Fitting a nanobody to bacterial acylphosphatase

How do you cover a protein surface where greasy and polar groups sit side by side? At this site on bacterial acylphosphatase, a helix and neighbouring strands display leucine, alanine and isoleucine among glutamines and charged residues. A binder has to bury the hydrocarbon while compensating the polar groups for the water they lose.

Target: MDKQCHQFMVAGHVQGVGFRYHTAHQGLKLGLTGYAKNLPSGEVEVVACGGLAELDQLHAWLQIGPKTARITKVTRSVSLPRQRYVGFAIL

Starting nanobody: QLQLQESGPGLVKPSETLSLTCTVSGGYSSDYFYFYGWIRQPPGKGLEWIGHIKQGGVTEYNPSLENRVTISVDTSKNQFSLKLSSVTAADTAVYYCARTEVIRDSDLVRSYRGQGTLVTVSS

Predicted complex (target, then binder):
């Protein structure tokens, strides 16, 4: 049975600034699985699976991000996982 | 120490509106980024995210509930609220209010959750 998964769409100056690496680090630290993926739009798609409390914590962290990034918007939705994720990938 | 306390009716009739208030006390710092939110746990099931209201009043809701849910804040009273309209027996659950904080330039995120209040939807 898959864990609860949520999608976070992150906008701003978030590509080429280490954002996916720091997001994956946070995800692993929280025991979440999933990925952070650069999109052609300039956004980063984050899918994370695990406990709801840890998803809430990741959501709050994404509002700030690392110093090298500028976050302008984070949009959260429930995600229906099509696969089981192992670890937290940078894509 | 920051505390959250839910209040509101424990029994709501089908088709009516469930209305809860959360009172926040003991920690009124503007130095952190934070959300106020609601989650619930139906009997025998897992936790379900209802939604959040961010600083500035921007809301995000679980898409499965978004047509029926409103989260609002009254900063003058340090309270935030949940309204869920057109309830059915499926909305029977323990409802928790929550606050999540991000500390600047830290990996530390703190979460606070109320004790929870059972709301039963029954005719």
């Amino acid at each position: 049975m898959d864990k609860q998964c949520h999608q976070f769409m992150v906008a701003g100056h978030v590509q080429g600034v280490g954002f996916r690496y720091h997001t994956a680090h946070q995800g692993l630290k929280l025991g979440l699985t999933g990925y952070a993926k650069n999109l052609p739009s300039g956004e980063v798609e984050v899918v994370a699976c695990g406990g709801l409390a840890e998803l809430d914590q990741l959501h709050a962290w994404l509002q700030i991000g690392p110093k090298t990034a500028r976050i302008t918007k984070v949009t959260r939705s429930v995600s229906l996982p099509r696969q089981r994720y192992v670890g937290f990938a940078i894509l | 120490q920051l505390q959250l306390q839910e209040s509101g009716p424990g029994l709501v009739k089908p088709s009516e509106t469930l209305s809860l208030t959360c009172t926040v006390s003991g920690g009124y710092s503007s130095d952190y980024f934070y959300f106020y939110g609601w989650i619930r746990q139906p009997p025998g099931k897992g936790l379900e995210w209802i939604g959040h209201i961010k600083q500035g009043g921007v809301t995000e809701y679980n898409p499965s509930l978004e047509n029926r849910v409103t989260i609002s804040v009254d900063t003058s009273k340090n309270q935030f609220s949940l309204k869920l309209s057109s309830v059915t027996a499926a909305d029977t659950a323990v409802y928790y209010c929550a606050r999540t904080e991000v500390i600047r330039d830290s990996d530390l995120v703190r979460s606070y959750r109320g004790q929870g209040t059972l709301v039963t939807v029954s005719s």

All structures and outcomes here are computed predictions, and none has been measured. Residues are numbered sequentially along each chain, without an antibody scheme.

The nanobody's binding loops, CDR1 to CDR3, mainly face the target helix bearing Q57, H59, A60 and I64, while CDR2 and the framework also reach the strand around target R76. Each mutant is built on the baseline, the best design so far, and compared with it.

Mutant 1. Q: D107G removes a CDR3 aspartate that hydrogen-bonds to target Q26 and forms a salt bridge with target K29. Which binds more strongly, mutant or baseline? A: The mutant is predicted to, and becomes the baseline. Glycine only grazes target W61. Elsewhere, binder H52 and E60 settle against target R76 and binder W49 meets target V78, while binder T100 leaves target A60. Perhaps the aspartate's bonds do not repay its desolvation, or glycine lets the loop relax.

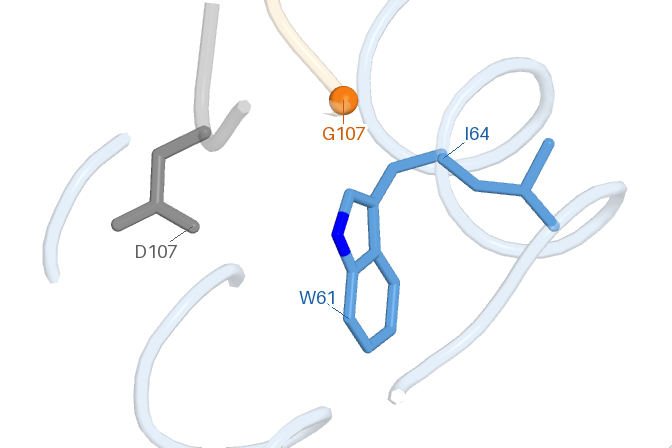
D107G near target W61 and I64, with the old binder laid onto the new pose (old side chain gray, new residue orange, target blue). Here and below, any dashes link polar atoms that lie close in one sampled model; a bond that most other predictions lack is treated as absent in the text.

Mutant 2. Q: In CDR2, E60 lies against target T75 and R76 and hydrogen-bonds to the latter's backbone. Is binding impaired by E60N? A: Yes, severely, in the prediction. No reliable binding pose emerges. The shorter, neutral side chain may struggle to reach the strand in this setting.

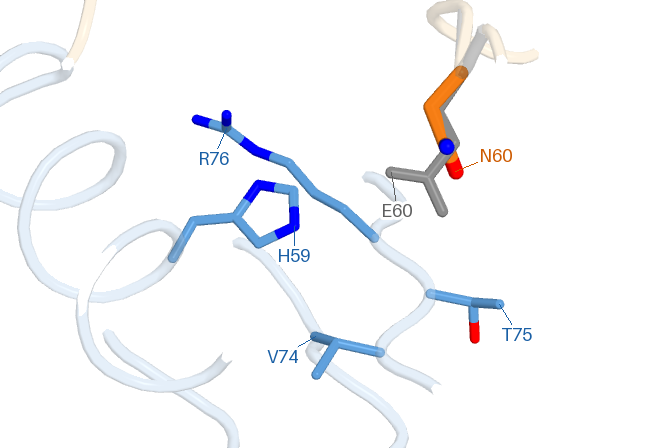
E60N laid onto the earlier pose, beside target T75 and R76.

Mutant 3. Q: I103 in CDR3 just brushes target I64. Is I103H an upgrade? A: No, a large predicted downgrade, with the binder's placement uncertain. So slight a contact does not explain the loss.

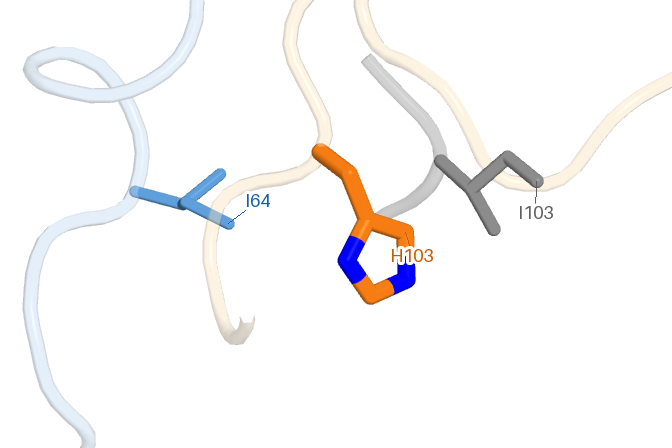
I103H laid onto the earlier pose, near target I64.

Mutant 4. Q: Binder H52 leans on and hydrogen-bonds to target R76, and binder T100 touches target D56 and Q57. Do H52Q and T100D together improve or worsen binding? A: They are predicted to worsen it greatly, leaving no dependable pose. A carboxylate beside target D56 could be repelled, but this pair cannot separate the two edits.

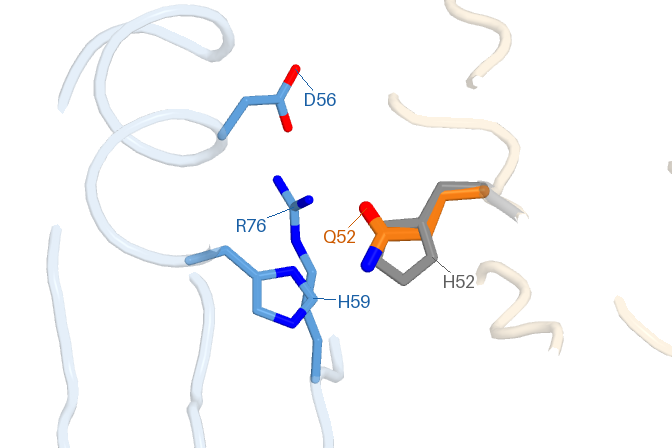
H52Q laid onto the earlier pose, among target D56, H59 and R76.

Mutant 5. Q: V109E replaces a CDR3 valine resting against target Q57 and W61. Which ranks higher, glutamate or valine? A: The baseline's valine, by a wide computed margin. The mutant has no convincing pose, plausibly because partly burying a charge beside tryptophan is costly.

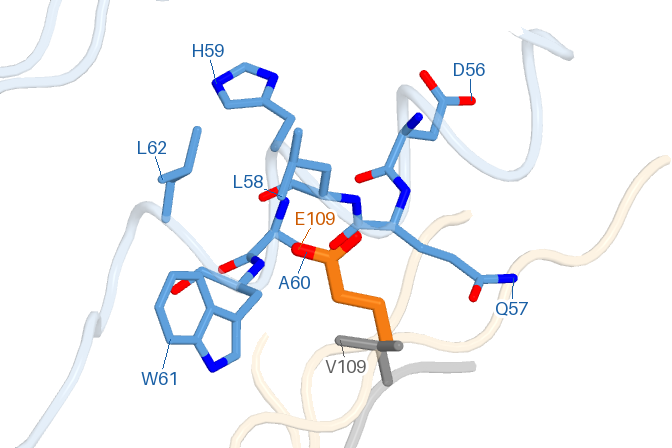
V109E laid onto the earlier pose, facing target Q57, A60 and W61.

Mutant 6. Q: F35 in CDR1 covers target H59 and A60, while H52 in CDR2 bonds to target R76. Does F35L with H52Y impair binding? A: Yes, predicted binding falls sharply, and the complex cannot be modelled with confidence. Either leucine's different shape or tyrosine's bulk could be responsible.

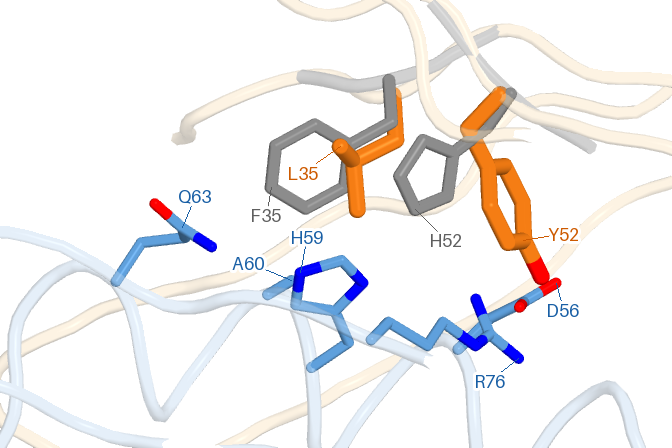
F35L and H52Y laid onto the earlier pose, near target H59, A60 and R76.

Mutant 7. Q: F35D puts aspartate in place of that same ring over target H59 and A60. Is it an upgrade? A: No, a steep predicted downgrade, without a trustworthy pose. Alanine's methyl group probably offers a carboxylate nothing in exchange for its water.

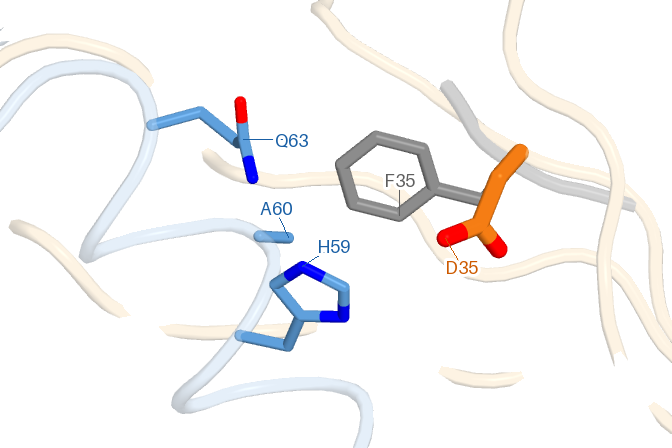
F35D laid onto the earlier pose, by target H59, A60 and Q63.

Mutant 8. Q: F35L alone keeps hydrocarbon opposite target H59 and A60. Does it help or hurt? A: It hurts predicted binding badly, and the pose is again uncertain. Hydrophobicity alone seems insufficient here, and this edit could account for mutant 6 without the tyrosine.

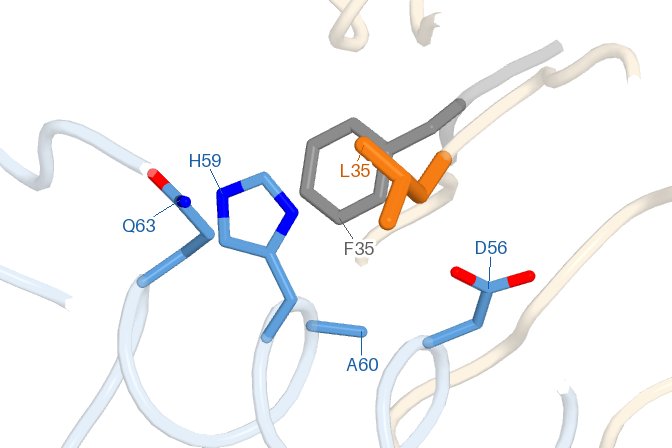
F35L with target D56, H59, A60 and Q63.

Mutant 9. Q: F33 in CDR1 has no consistent target contact in this baseline. Which binds more strongly, F33Q or the baseline? A: The baseline is predicted to be far stronger, and the mutant finds no settled pose. The contacts do not say why, though the ring might support the loop's shape.

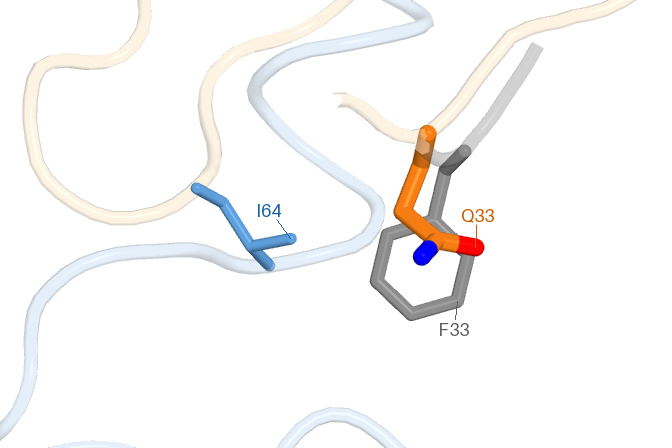
F33Q laid onto the earlier pose, near target I64.

Mutant 10. Q: F35V changes the ring over target H59 and A60, and E60N changes the glutamate along target T75 and R76. Is binding impaired by the pair? A: Not at all; predicted binding is enhanced, and both edits enter the baseline. V35 touches target H59, and N60 keeps the bond to target R76's backbone. Binder H52 and K54 gain hydrogen bonds to target H59 and Q63 respectively, and binder T100 regains target A60. Only F35V distinguishes this from mutant 2, so the compact valine may let CDR2 sit close enough for asparagine to work.

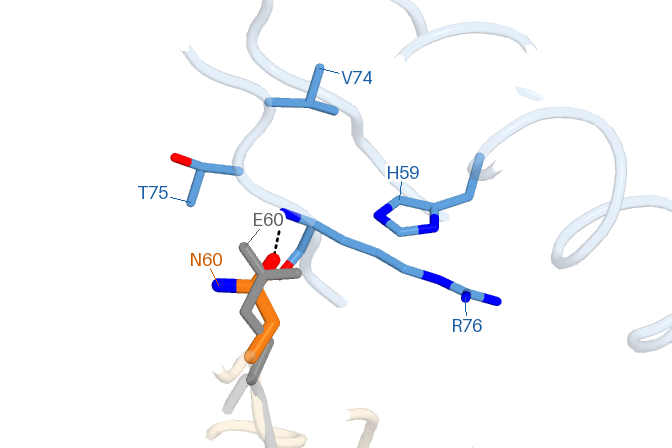
E60N with target H59, V74, T75 and R76.

Mutant 11. Q: V109T swaps a methyl for a hydroxyl on the valine against target Q57 and W61. Is it an upgrade? A: Yes, a predicted upgrade, and it is carried forward. Threonine stays against target Q57 and now hydrogen-bonds to it. Binder V102 picks up target W61 and binder P63 meets target S77, although binder W49 loses target V78. The gain likely comes from keeping valine's shape while giving the amide a partner.

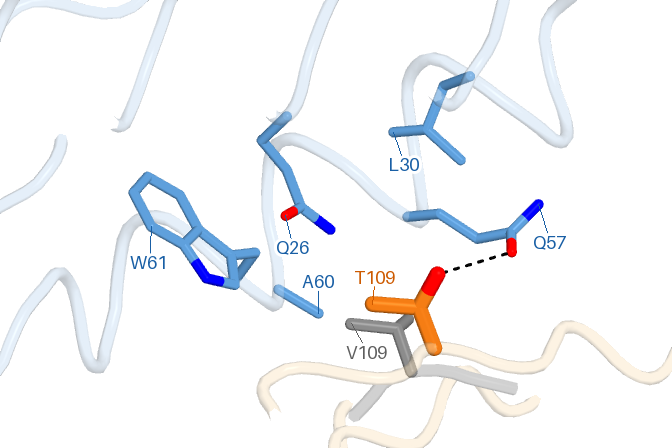
V109T among target Q26, L30, Q57, A60 and W61.

Mutant 12. Q: Binder V35 now contacts target H59 and A60. Does restoring the ring with V35F improve or worsen binding? A: It worsens modelled binding greatly, and no credible pose remains. As in mutant 2, binder F35 and N60 appear to be a poor combination.

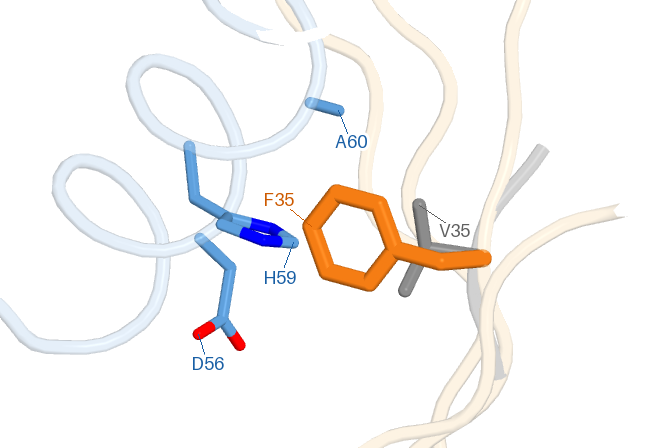
V35F laid onto the earlier pose, beside target D56, H59 and A60.

Mutant 13. Q: S111R lengthens a CDR3 side chain that touches target Q57. Which binds more strongly, mutant or baseline? A: Neither; they are predicted to be about equal, so serine stays. Arginine stretches across target A53, D56 and Q57, forming a salt bridge with the aspartate. The cost of desolvating and immobilizing it may cancel that gain.

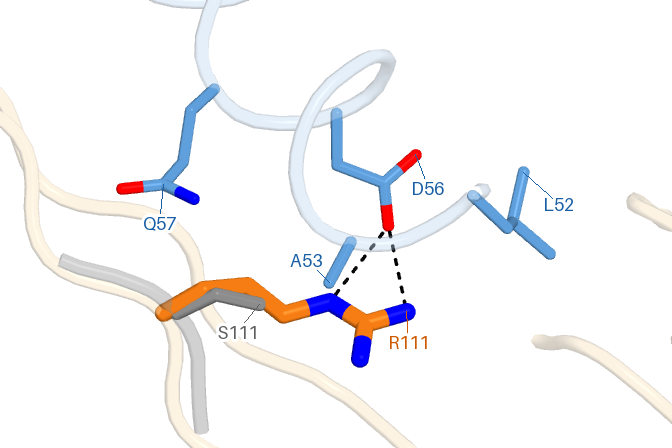
S111R with target L52, A53, D56 and Q57.

Mutant 14. Q: Binder F33 now rests on target Q63 and I64, and binder V35 on target H59 and A60. Is binding impaired by exchanging them, F33V with V35F? A: Yes, heavily, by prediction. V33 retains only target I64, and F35 meets target A60 and Q63. Binder H52 switches its hydrogen bond from target H59 to Q63, while binder K54 and N60 lose theirs. The relocated ring may displace CDR2, though either edit could contribute.

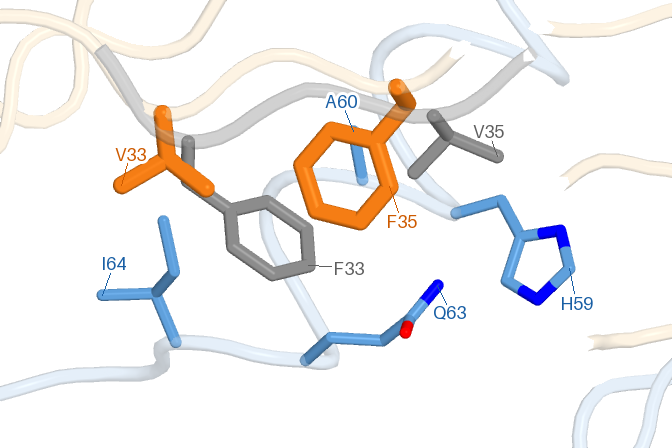
F33V and V35F against target H59, A60, Q63 and I64.

Mutant 15. Q: Is F33V alone, shrinking the side chain over target Q63 and I64, an upgrade? A: No, a major computed downgrade. Valine reaches only target I64, and binder P63 parts from target S77. Spanning both helix residues seems to require a broader side chain.

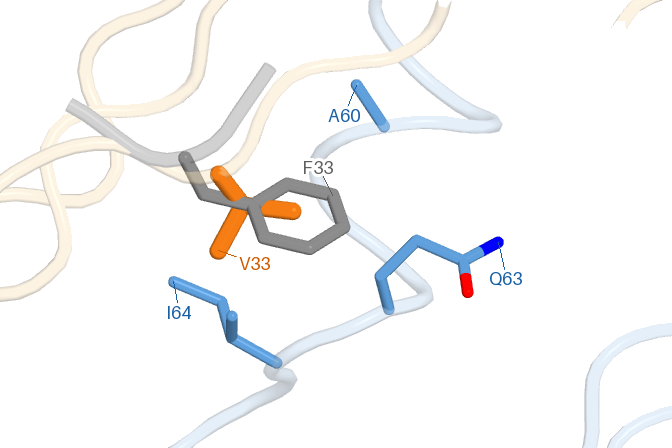
F33V with target A60, Q63 and I64.

Mutant 16. Q: R110 in CDR3 makes only glancing contact with target Q57. Does R110F improve or worsen binding? A: Predicted binding is much worse, with no reliable placement. That faint contact offers little explanation; an effect on loop conformation is possible.

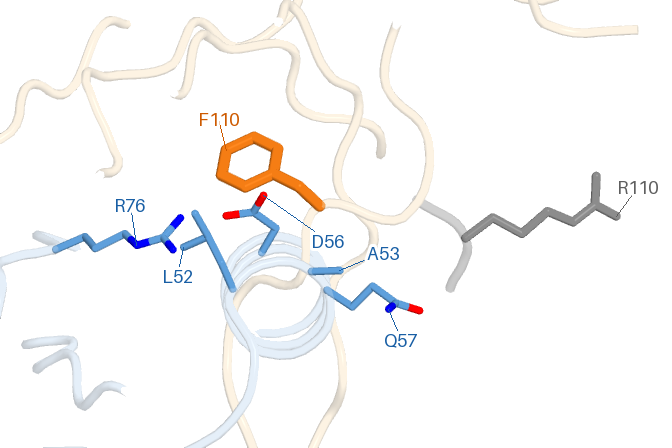
R110F laid onto the earlier pose, near target A53, D56 and Q57.

Mutant 17. Q: T100F enlarges a CDR3 residue nestled against target Q57 and A60. Which ranks higher, mutant or baseline? A: The baseline is expected to bind far more strongly. The ring contacts target D56 and A60, but the whole binder shifts, and its F33, V35 and I39 lose target Q63, H59 and L52 respectively. There is probably too little room for a ring.

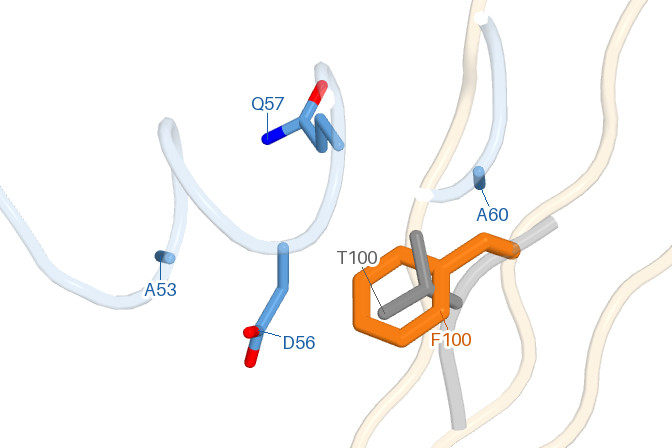
T100F with target A53, D56, Q57 and A60.

Mutant 18. Q: Binder H52 bonds to target H59 and touches target R76, while binder K54 bonds to target Q63. Do H52Q and K54L together impair binding? A: No, predicted binding is roughly preserved, and the baseline stays. Q52 hydrogen-bonds to target D56, H59 and R76, and L54 lies against target Q63. Binder W49 regains target V78, but binder V35, P63 and T100 lose some packing. The gains and losses may simply balance.

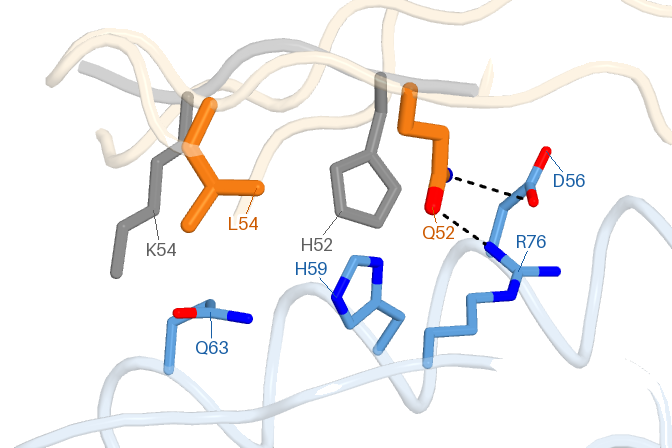
H52Q and K54L among target D56, H59, Q63 and R76.

The best design overall is mutant 11, carrying F35V, E60N, D107G and V109T. It is predicted to bind far better than the start, with a confidently modelled interface.

Final nanobody: QLQLQESGPGLVKPSETLSLTCTVSGGYSSDYFYVYGWIRQPPGKGLEWIGHIKQGGVTNYNPSLENRVTISVDTSKNQFSLKLSSVTAADTAVYYCARTEVIRDSGLTRSYRGQGTLVTVSS

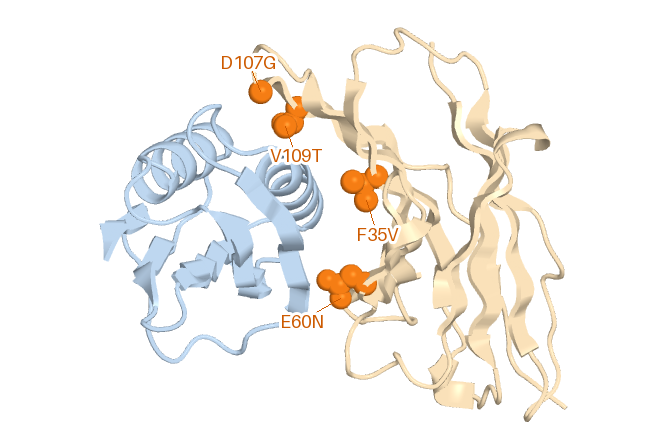
The final complex, with the target pale blue, the binder pale orange and the side chains that differ from the start as orange spheres.

So what does this target want? Along its helix, the predictions favor side chains of closely matched size: a broad ring at binder position 33 over target Q63 and I64, valine at 35 against target H59 and A60, and a small residue such as threonine at 100. Binder V102 adds hydrocarbon over target A60, W61 and I64. Framework residues I39, L47 and W49 hold the region around target L52, Q4 and H6, although these, like V102, are never varied.

Around that packing, the predictions favor mostly neutral hydrogen-bond partners: binder T109 for target Q57, binder H52 for target H59, and, in the final model, the backbone of binder G107 for target Q26. Binder N60 serves the backbone of target R76, but fares well only alongside V35, and its advantage over glutamate is untested. Binder K54 bonds to target Q63, with the Q52 and L54 pair a comparable alternative.

The predictions argue against acids at binder positions 35 and 109, a bulky ring at 100, and casual replacement of I103 or R110 merely because they make little contact. Nor do they reward salt bridges for their own sake: removing one to target K29 accompanies a predicted gain, and adding one to target D56 changes little.